The surface this nanobody covers belongs to a DUF370 domain-containing protein from Bacillota. It runs from a helix rich in basic and polar residues, across the loop that follows, onto a strand lined with small hydrophobic residues, with a further loop at its edge.

Target sequence: MYLHLGENVVINSKRIVAIIDLETSTVSKKTRDFLKNAQKGSIVVNVSDELPKSAVICERNGEKEVYISQISTATLQKRAEKI
Starting nanobody sequence: QVQLQESGGGLVQAGGSLRLSCTASGRTISNLNMGWFRQAPGKEREFVATVYPLLGDTDYADSVKGRFTISRDNAKNTVYLQMNSLKPEDTAVYYCAARRPSPNTPPEEYDYWGQGTQVTVSS

Folding the sequences together gives this model.
Amino acid sequence: MYLHLGENVVINSKRIVAIIDLETSTVSKKTRDFLKNAQKGSIVVNVSDELPKSAVICERNGEKEVYISQISTATLQKRAEKI
Amino acid sequence: QVQLQESGGGLVQAGGSLRLSCTASGRTISNLNMGWFRQAPGKEREFVATVYPLLGDTDYADSVKGRFTISRDNAKNTVYLQMNSLKPEDTAVYYCAARRPSPNTPPEEYDYWGQGTQVTVSS
Repeated sequence: MYLHLGENVVINSKRIVAIIDLETSTVSKKTRDFLKNAQKGSIVVNVSDELPKSAVICERNGEKEVYISQISTATLQKRAEKI
Repeated sequence: QVQLQESGGGLVQAGGSLRLSCTASGRTISNLNMGWFRQAPGKEREFVATVYPLLGDTDYADSVKGRFTISRDNAKNTVYLQMNSLKPEDTAVYYCAARRPSPNTPPEEYDYWGQGTQVTVSS
């Protein structure tokens, strides 16, 4: 099954590890450190140029990717529930 | 494409302060790593500071920690470098730079650069 993250970006919903709400400041230190390092490195995929609202952490073949989407986590969760 | 324009450079006495601005046009900076670099005459360009798009995270060179503060204002499409307690060794041309994080882009390799603004700190 696939989840639409905005624009022309779809991902396999079975590979989703976590969906992080970027509109709040209440994330764990581990999650904050992970996102900081992802932004330094090359595992970030920006879905659009608009203000980030969600980060979708995926795992493929043992490697992680982080999708930064302008779509809120509430909307993404509704989309995933319809699958 | 993004165009970057620095401003706010000048001559200042040691111990003084300056605030640099970098205004972007052509696209929003809301999902870009924004950074400041500097190059003194006869030296290689060196990293100064980066502000990341997520969660407001920042990194600084050891030589400027505690004295310089990078920040961003996405509504104004602008990045700032507040430079306090300036020293003569801070004298350089300061460059604003931007990087879009991507699986195909090497880490810390910035894609877009401003033309630079001169900062001169007199002793």

Residues of both chains are numbered sequentially from the first one shown. On the target, the helix offers R32, K36, Q39 and K40, the next loop G41 to I43, the strand V44 to N46, and the edge loop S48 to P52. In the starting design, CDR1 sat over the edge loop, with R27 in a salt bridge to D49. CDR2 lay along the helix: Y52 packed against K36, Q39 and K40, while D57 and D59 paired with its basic residues. CDR3 followed the strand, where P101 and P103 touched V44 and V45. Structures and changes in binding alike were computed, and no measurement has confirmed them.

Trial 1 combined two CDR3 mutations, P101L and P103F. The pair was predicted to bind far more tightly than the starting design and became the baseline. P101 had packed against V44 and P103 against V45. L101 reached Q39 as well as V44 and kept its backbone hydrogen bond to N46, while F103 spread over I43, V45 and E65 and gained a backbone-to-backbone bond with V44. The larger hydrophobic side chains probably covered this apolar strand better, though the trial doesn't separate their shares.

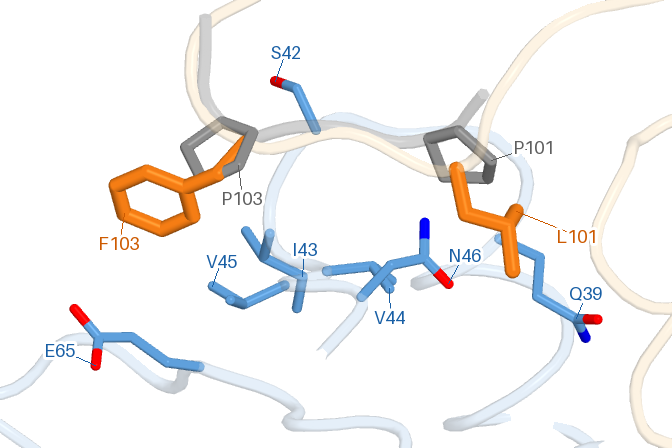
P101L and P103F beside target residues Q39, V44, V45 and E65, with old side chains gray, new ones orange and the target's residues blue. In every panel, a dashed line is a polar contact in that particular model; the description keeps to bonds found in a majority of the models.

Trial 2 tested P53V in CDR2. The mutation was strongly disfavored by the calculation, and the baseline stayed. P53 had rested against Q39 of the helix; V53 touched P52 instead and made a backbone hydrogen bond to Q39. Elsewhere, the binder's N31 exchanged its bond with N46 for contacts with D49, and L101 lost its backbone bond to N46. Those shifts may have contributed, but the contacts don't fully explain so large a drop.

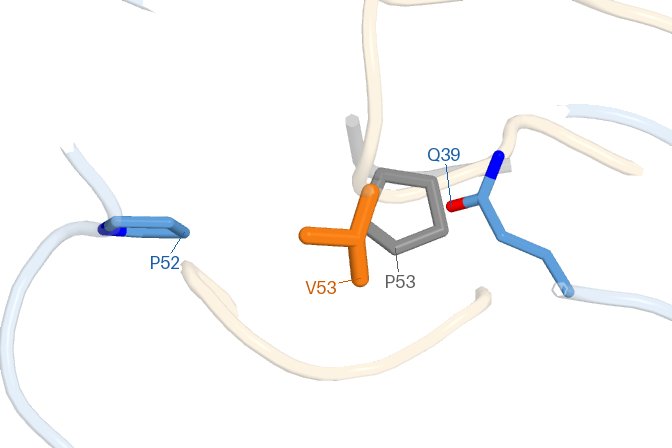
P53V in CDR2, shown with target residues Q39 and P52.

Trial 3 placed a larger, aromatic side chain in CDR2 with L54F. This variant ranked lower than the baseline, which was kept. L54 sat among L22, Q39, P52 and I68 of the target, and F54 touched the same four and kept the backbone hydrogen bond to Q39. The differences lay elsewhere: N31 no longer bonded to N46, and S102 lost a backbone bond with V44. Perhaps the bulkier ring was accommodated only at its neighbors' expense.

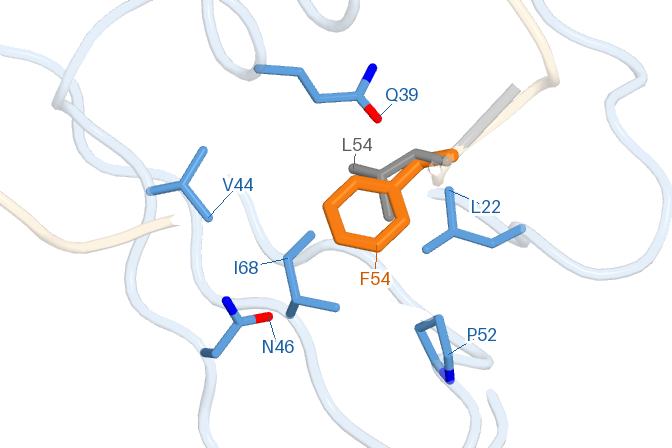
L54F in CDR2, shown with target residues L22, Q39, P52 and I68.

Trial 4 paired Y52T in CDR2 with F103W in CDR3. Predicted affinity fell far below the baseline, which was retained. Y52 had packed against K36, Q39 and K40, and F103 against I43, V45 and E65. The model didn't settle on a reliable placement for the variant, so its new contacts can't be read. Threonine is much smaller than tyrosine and has no ring to lay along the helix, which may have mattered, but the effect of F103W can't be told apart.

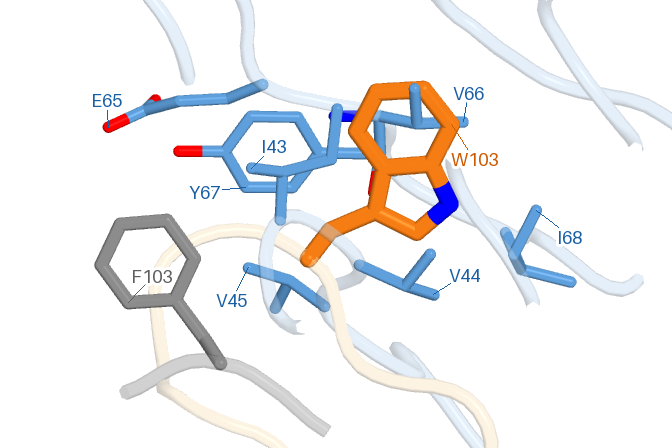
F103W laid onto the earlier design's pose, near target residues I43, V44, V45 and E65.

Trial 5 made two CDR2 mutations, Y52F and D57P. Together they were expected to give a far weaker binder, so the baseline didn't change. D57 had formed a salt bridge with R32 and packed against K36, while Y52 covered K36, Q39 and K40. Again the modelled position was too uncertain to show what replaced these contacts. Proline carries no charge to pair with R32, a likely part of the loss; what Y52F contributed remains unknown.

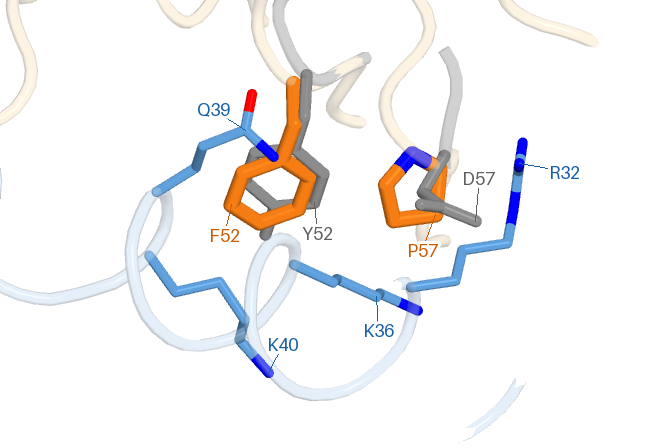
Y52F and D57P laid onto the earlier design's pose, near target residues R32, K36, Q39 and K40.

Trial 6 returned to position 54 with a polar side chain, L54N. It ranked far lower than the baseline, which stayed in place. N54 gained a side-chain hydrogen bond to Q39 and kept the backbone one, but lost the contacts L54 had made with L22 and P52. L101 also gave up its backbone bond to N46. A polar amide is probably a poor substitute for leucine beside L22 and I68, and the extra bond didn't make up for it in the prediction.

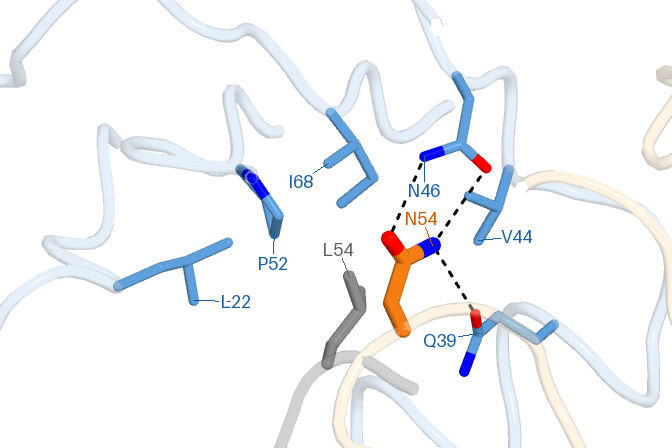
L54N in CDR2, shown with target residues L22, Q39, P52 and I68.

Trial 7 changed neighboring CDR1 residues with S30G and N31I. The double mutant was predicted to bind more tightly and became the new baseline. S30 had packed against L51, whereas G30 came only lightly near L51 and P52. N31 had bonded to N46 and to the backbone of S48; I31 gave up both bonds and packed against D49 and P52. Isoleucine's hydrophobic contact with P52 may have outweighed the lost bonds, though the part played by S30G is unresolved.

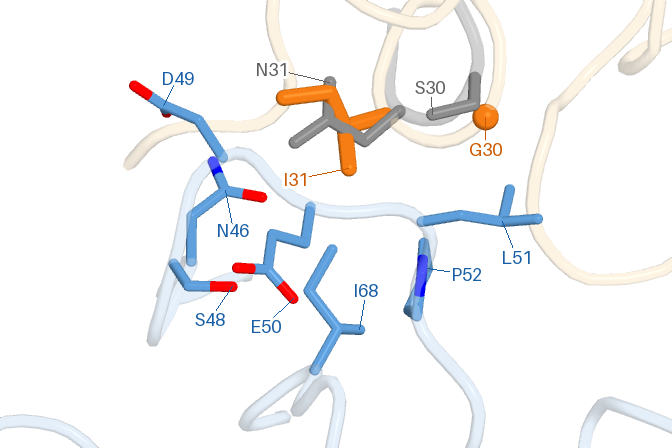
S30G and N31I in CDR1, shown with target residues N46, S48, D49, L51 and P52.

Trial 8 joined I31N in CDR1 to F103W in CDR3. The combination was expected to be a far weaker binder than the baseline, which was kept. N31 recovered its hydrogen bonds to N46 and the backbone of S48 while still touching P52. W103 kept I43 and E65 but no longer packed against V44 or V45, although it formed a backbone bond with V44. The larger indole may have fitted poorly along the strand, but either mutation could have driven the loss.

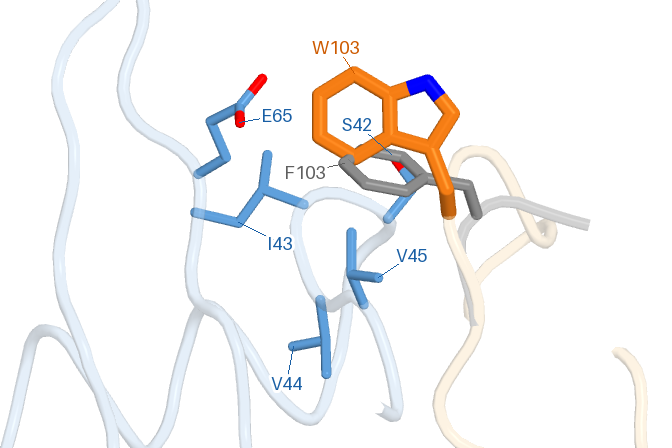
F103W in CDR3, shown with target residues I43, V44, V45 and E65.

Trial 9 tested position 31 by itself, with I31T. This mutation was disfavored by the calculation, and the baseline remained. I31 had packed against D49 and P52; T31 stayed on P52 and touched I68, but left D49. P107, at the far end of CDR3, also lost its contact with G41. Threonine is smaller and more polar than isoleucine, so it probably gave a weaker hydrophobic contact at the edge loop.

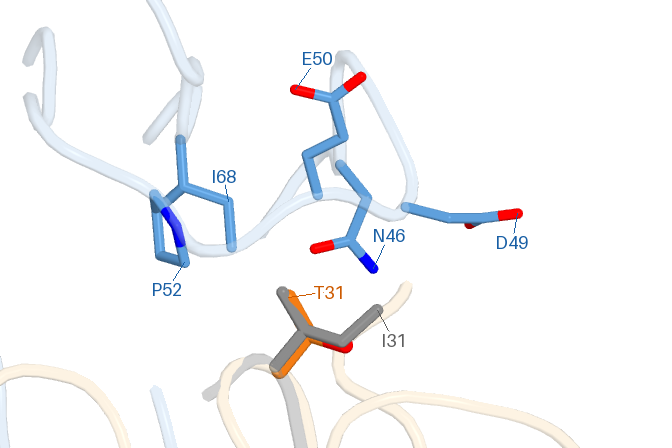
I31T in CDR1, shown with target residues D49, P52 and I68.

Trial 10 combined D57E in CDR2 with S102V in CDR3. Predicted affinity fell, and the baseline was left unchanged. E57 preserved everything recorded for D57: the salt bridge with R32 and the packing against R32 and K36. V102 gained a backbone bond with V44, where S102 had made only light contact. Meanwhile, I31 lost P52 and T105 lost its backbone bond to S42. The local contacts don't explain the result, and neither mutation can be singled out.

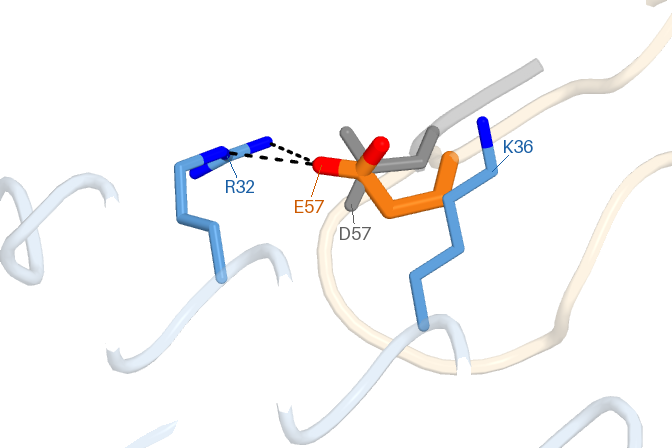
D57E in CDR2, shown with target residues R32 and K36.

Trial 11 replaced two CDR3 arginines through R99Q and R100N. The double mutant ranked lower, so the baseline carried on. The side chain of R99 had hydrogen-bonded to the backbone of Q39 and G41, and Q99 held no lasting contact with the target. Position 100 had none before or after. The shorter, uncharged glutamine probably couldn't replace the reach of R99, but R100N may also have contributed.

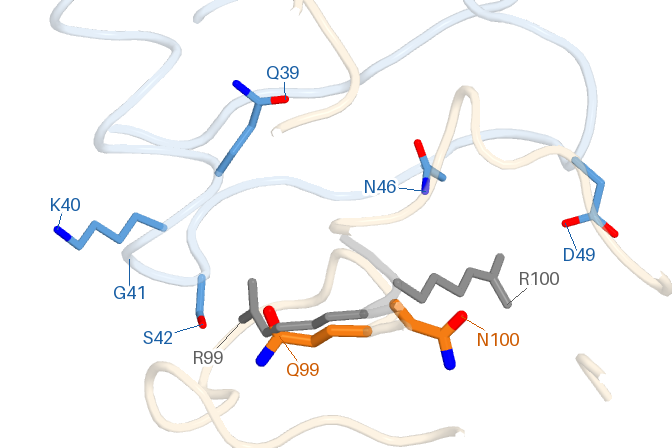
R99Q and R100N in CDR3, shown with target residues Q39, K40, G41, N46 and D49.

Trial 12 brought together N33G in CDR1 and R100M in CDR3. The pair was predicted to bind far more weakly, and the baseline was retained. N33 had used its side chain to hydrogen-bond to the backbone of Q39. Glycine has no side chain with which to do so, and that contact vanished. M100 came only loosely near N46. The missing bond is a plausible cause, though R100M was never separated from it.

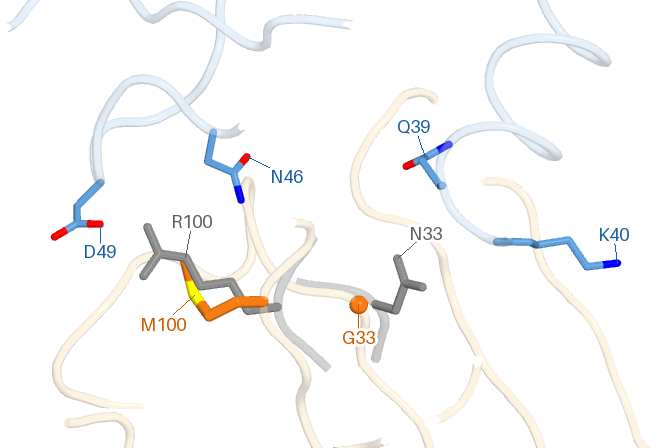
N33G and R100M, shown with target residues Q39, K40, N46 and D49.

Trial 13 made one change in CDR3, F103Y. The mutation was favored by the calculation and became the new baseline. Y103 held on to I43, V45 and E65; it lost the packing against V44 but made a backbone bond with that residue. Around it, S102 and N104 gained backbone bonds with I43 and S42, and R99 bonded to the backbone of K40. Tyrosine keeps the aromatic ring and adds a polar group, which may suit a site containing both valine and glutamate.

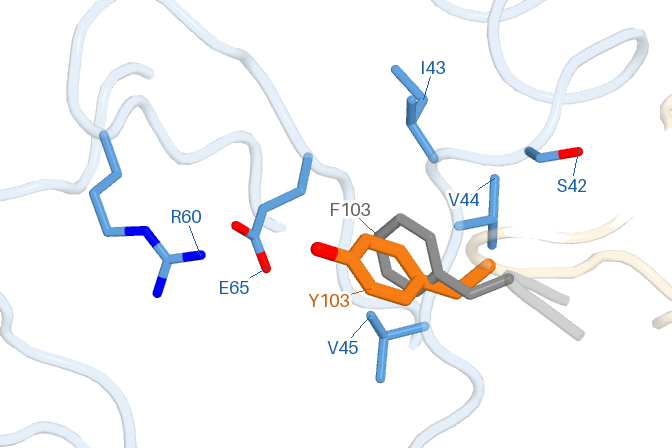
F103Y in CDR3, shown with target residues I43, V44, V45 and E65.

Trial 14 paired P53R in CDR2 with L101A in CDR3. This variant ranked far lower than the baseline, which stayed. R53 gained a backbone hydrogen bond to Q39 and a side-chain bond to N46. A101 kept the backbone bond to N46 but lost L101's packing against Q39 and V44. Alanine's small side chain probably left that patch poorly covered, although P53R may share the blame.

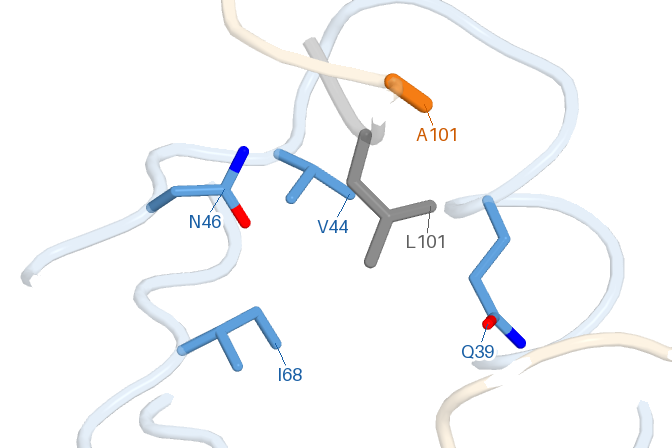
L101A in CDR3, shown with target residues Q39, V44 and N46.

Trial 15 coupled L54F in CDR2 with R99E in CDR3. The pair was expected to be a far weaker binder, and the baseline held. L54 had packed against L22, Q39 and I68, while R99 had bonded to S42 and to the backbone of Q39, K40 and G41. No dependable placement emerged for the variant, so the fate of these contacts is unknown. R99E reverses the side chain's charge, which may have disrupted its bonds, but the two effects can't be divided.

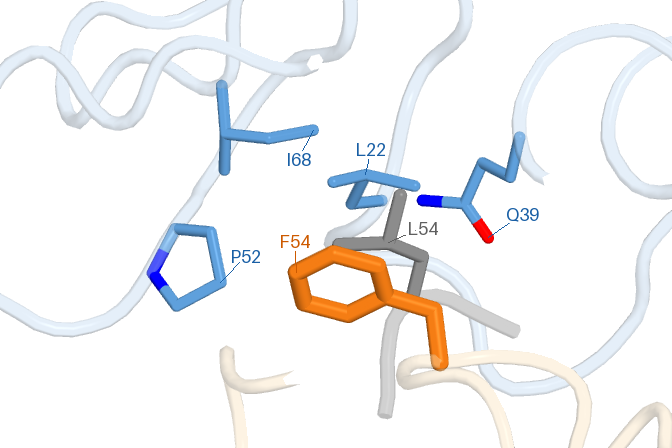
L54F in CDR2, shown with target residues L22, Q39, P52 and I68.

Trial 16 examined position 101 alone, with L101N. Predicted affinity dropped far below the baseline, which was kept. N101 still packed against Q39 and V44, but its backbone bond to N46 was gone, and S102 lost its backbone bonds with I43 and V44. Asparagine's polar side chain is probably less at home against V44 than leucine's.

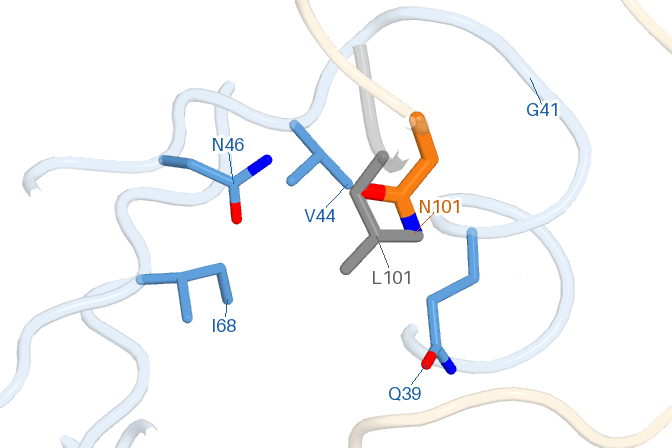
L101N in CDR3, shown with target residues Q39, V44 and N46.

The overall best was therefore the design from trial 13, which carries S30G, N31I, P101L and P103Y relative to the start and is predicted to bind far more tightly than it.

Final nanobody sequence: QVQLQESGGGLVQAGGSLRLSCTASGRTIGILNMGWFRQAPGKEREFVATVYPLLGDTDYADSVKGRFTISRDNAKNTVYLQMNSLKPEDTAVYYCAARRLSYNTPPEEYDYWGQGTQVTVSS

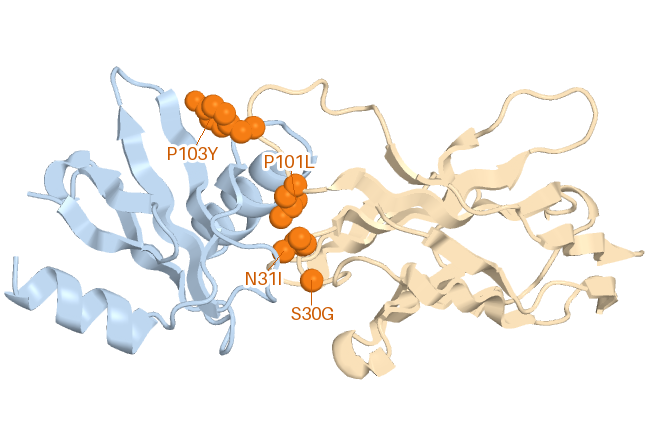
The whole final complex, with the target pale blue, the binder pale orange and the side chains that differ from the start as orange spheres.

What this target wants, as far as the predictions show, is a CDR3 that lies along the strand and a CDR2 that grips the helix. At 103 they favor an aromatic side chain over I43, V45 and E65, with tyrosine ahead of phenylalanine; tryptophan appeared only in poor pairs, so doubt about it remains. At 101 they favor leucine against Q39 and V44. Asparagine there was clearly disfavored, and alanine fared badly in a pair.

Position 54 calls for leucine beside L22 and I68: phenylalanine alone ranked lower, and asparagine much lower. P53 is best left alone, since valine was strongly disfavored and arginine did no better in a pair. At 31, isoleucine against D49 and P52 outranked threonine, although it arrived together with S30G.

The polar contacts deserve care too. Keeping Y52 over the helix, D57 paired with R32, N33 bonded to the backbone of Q39, and R99 reaching the loop after the helix is the cautious choice, but each was tested only in combination. Avoid trading hydrophobic cover for an extra hydrogen bond at 54, and avoid assuming that a preserved contact means preserved affinity: D57E kept its salt bridge in a variant that still ranked lower.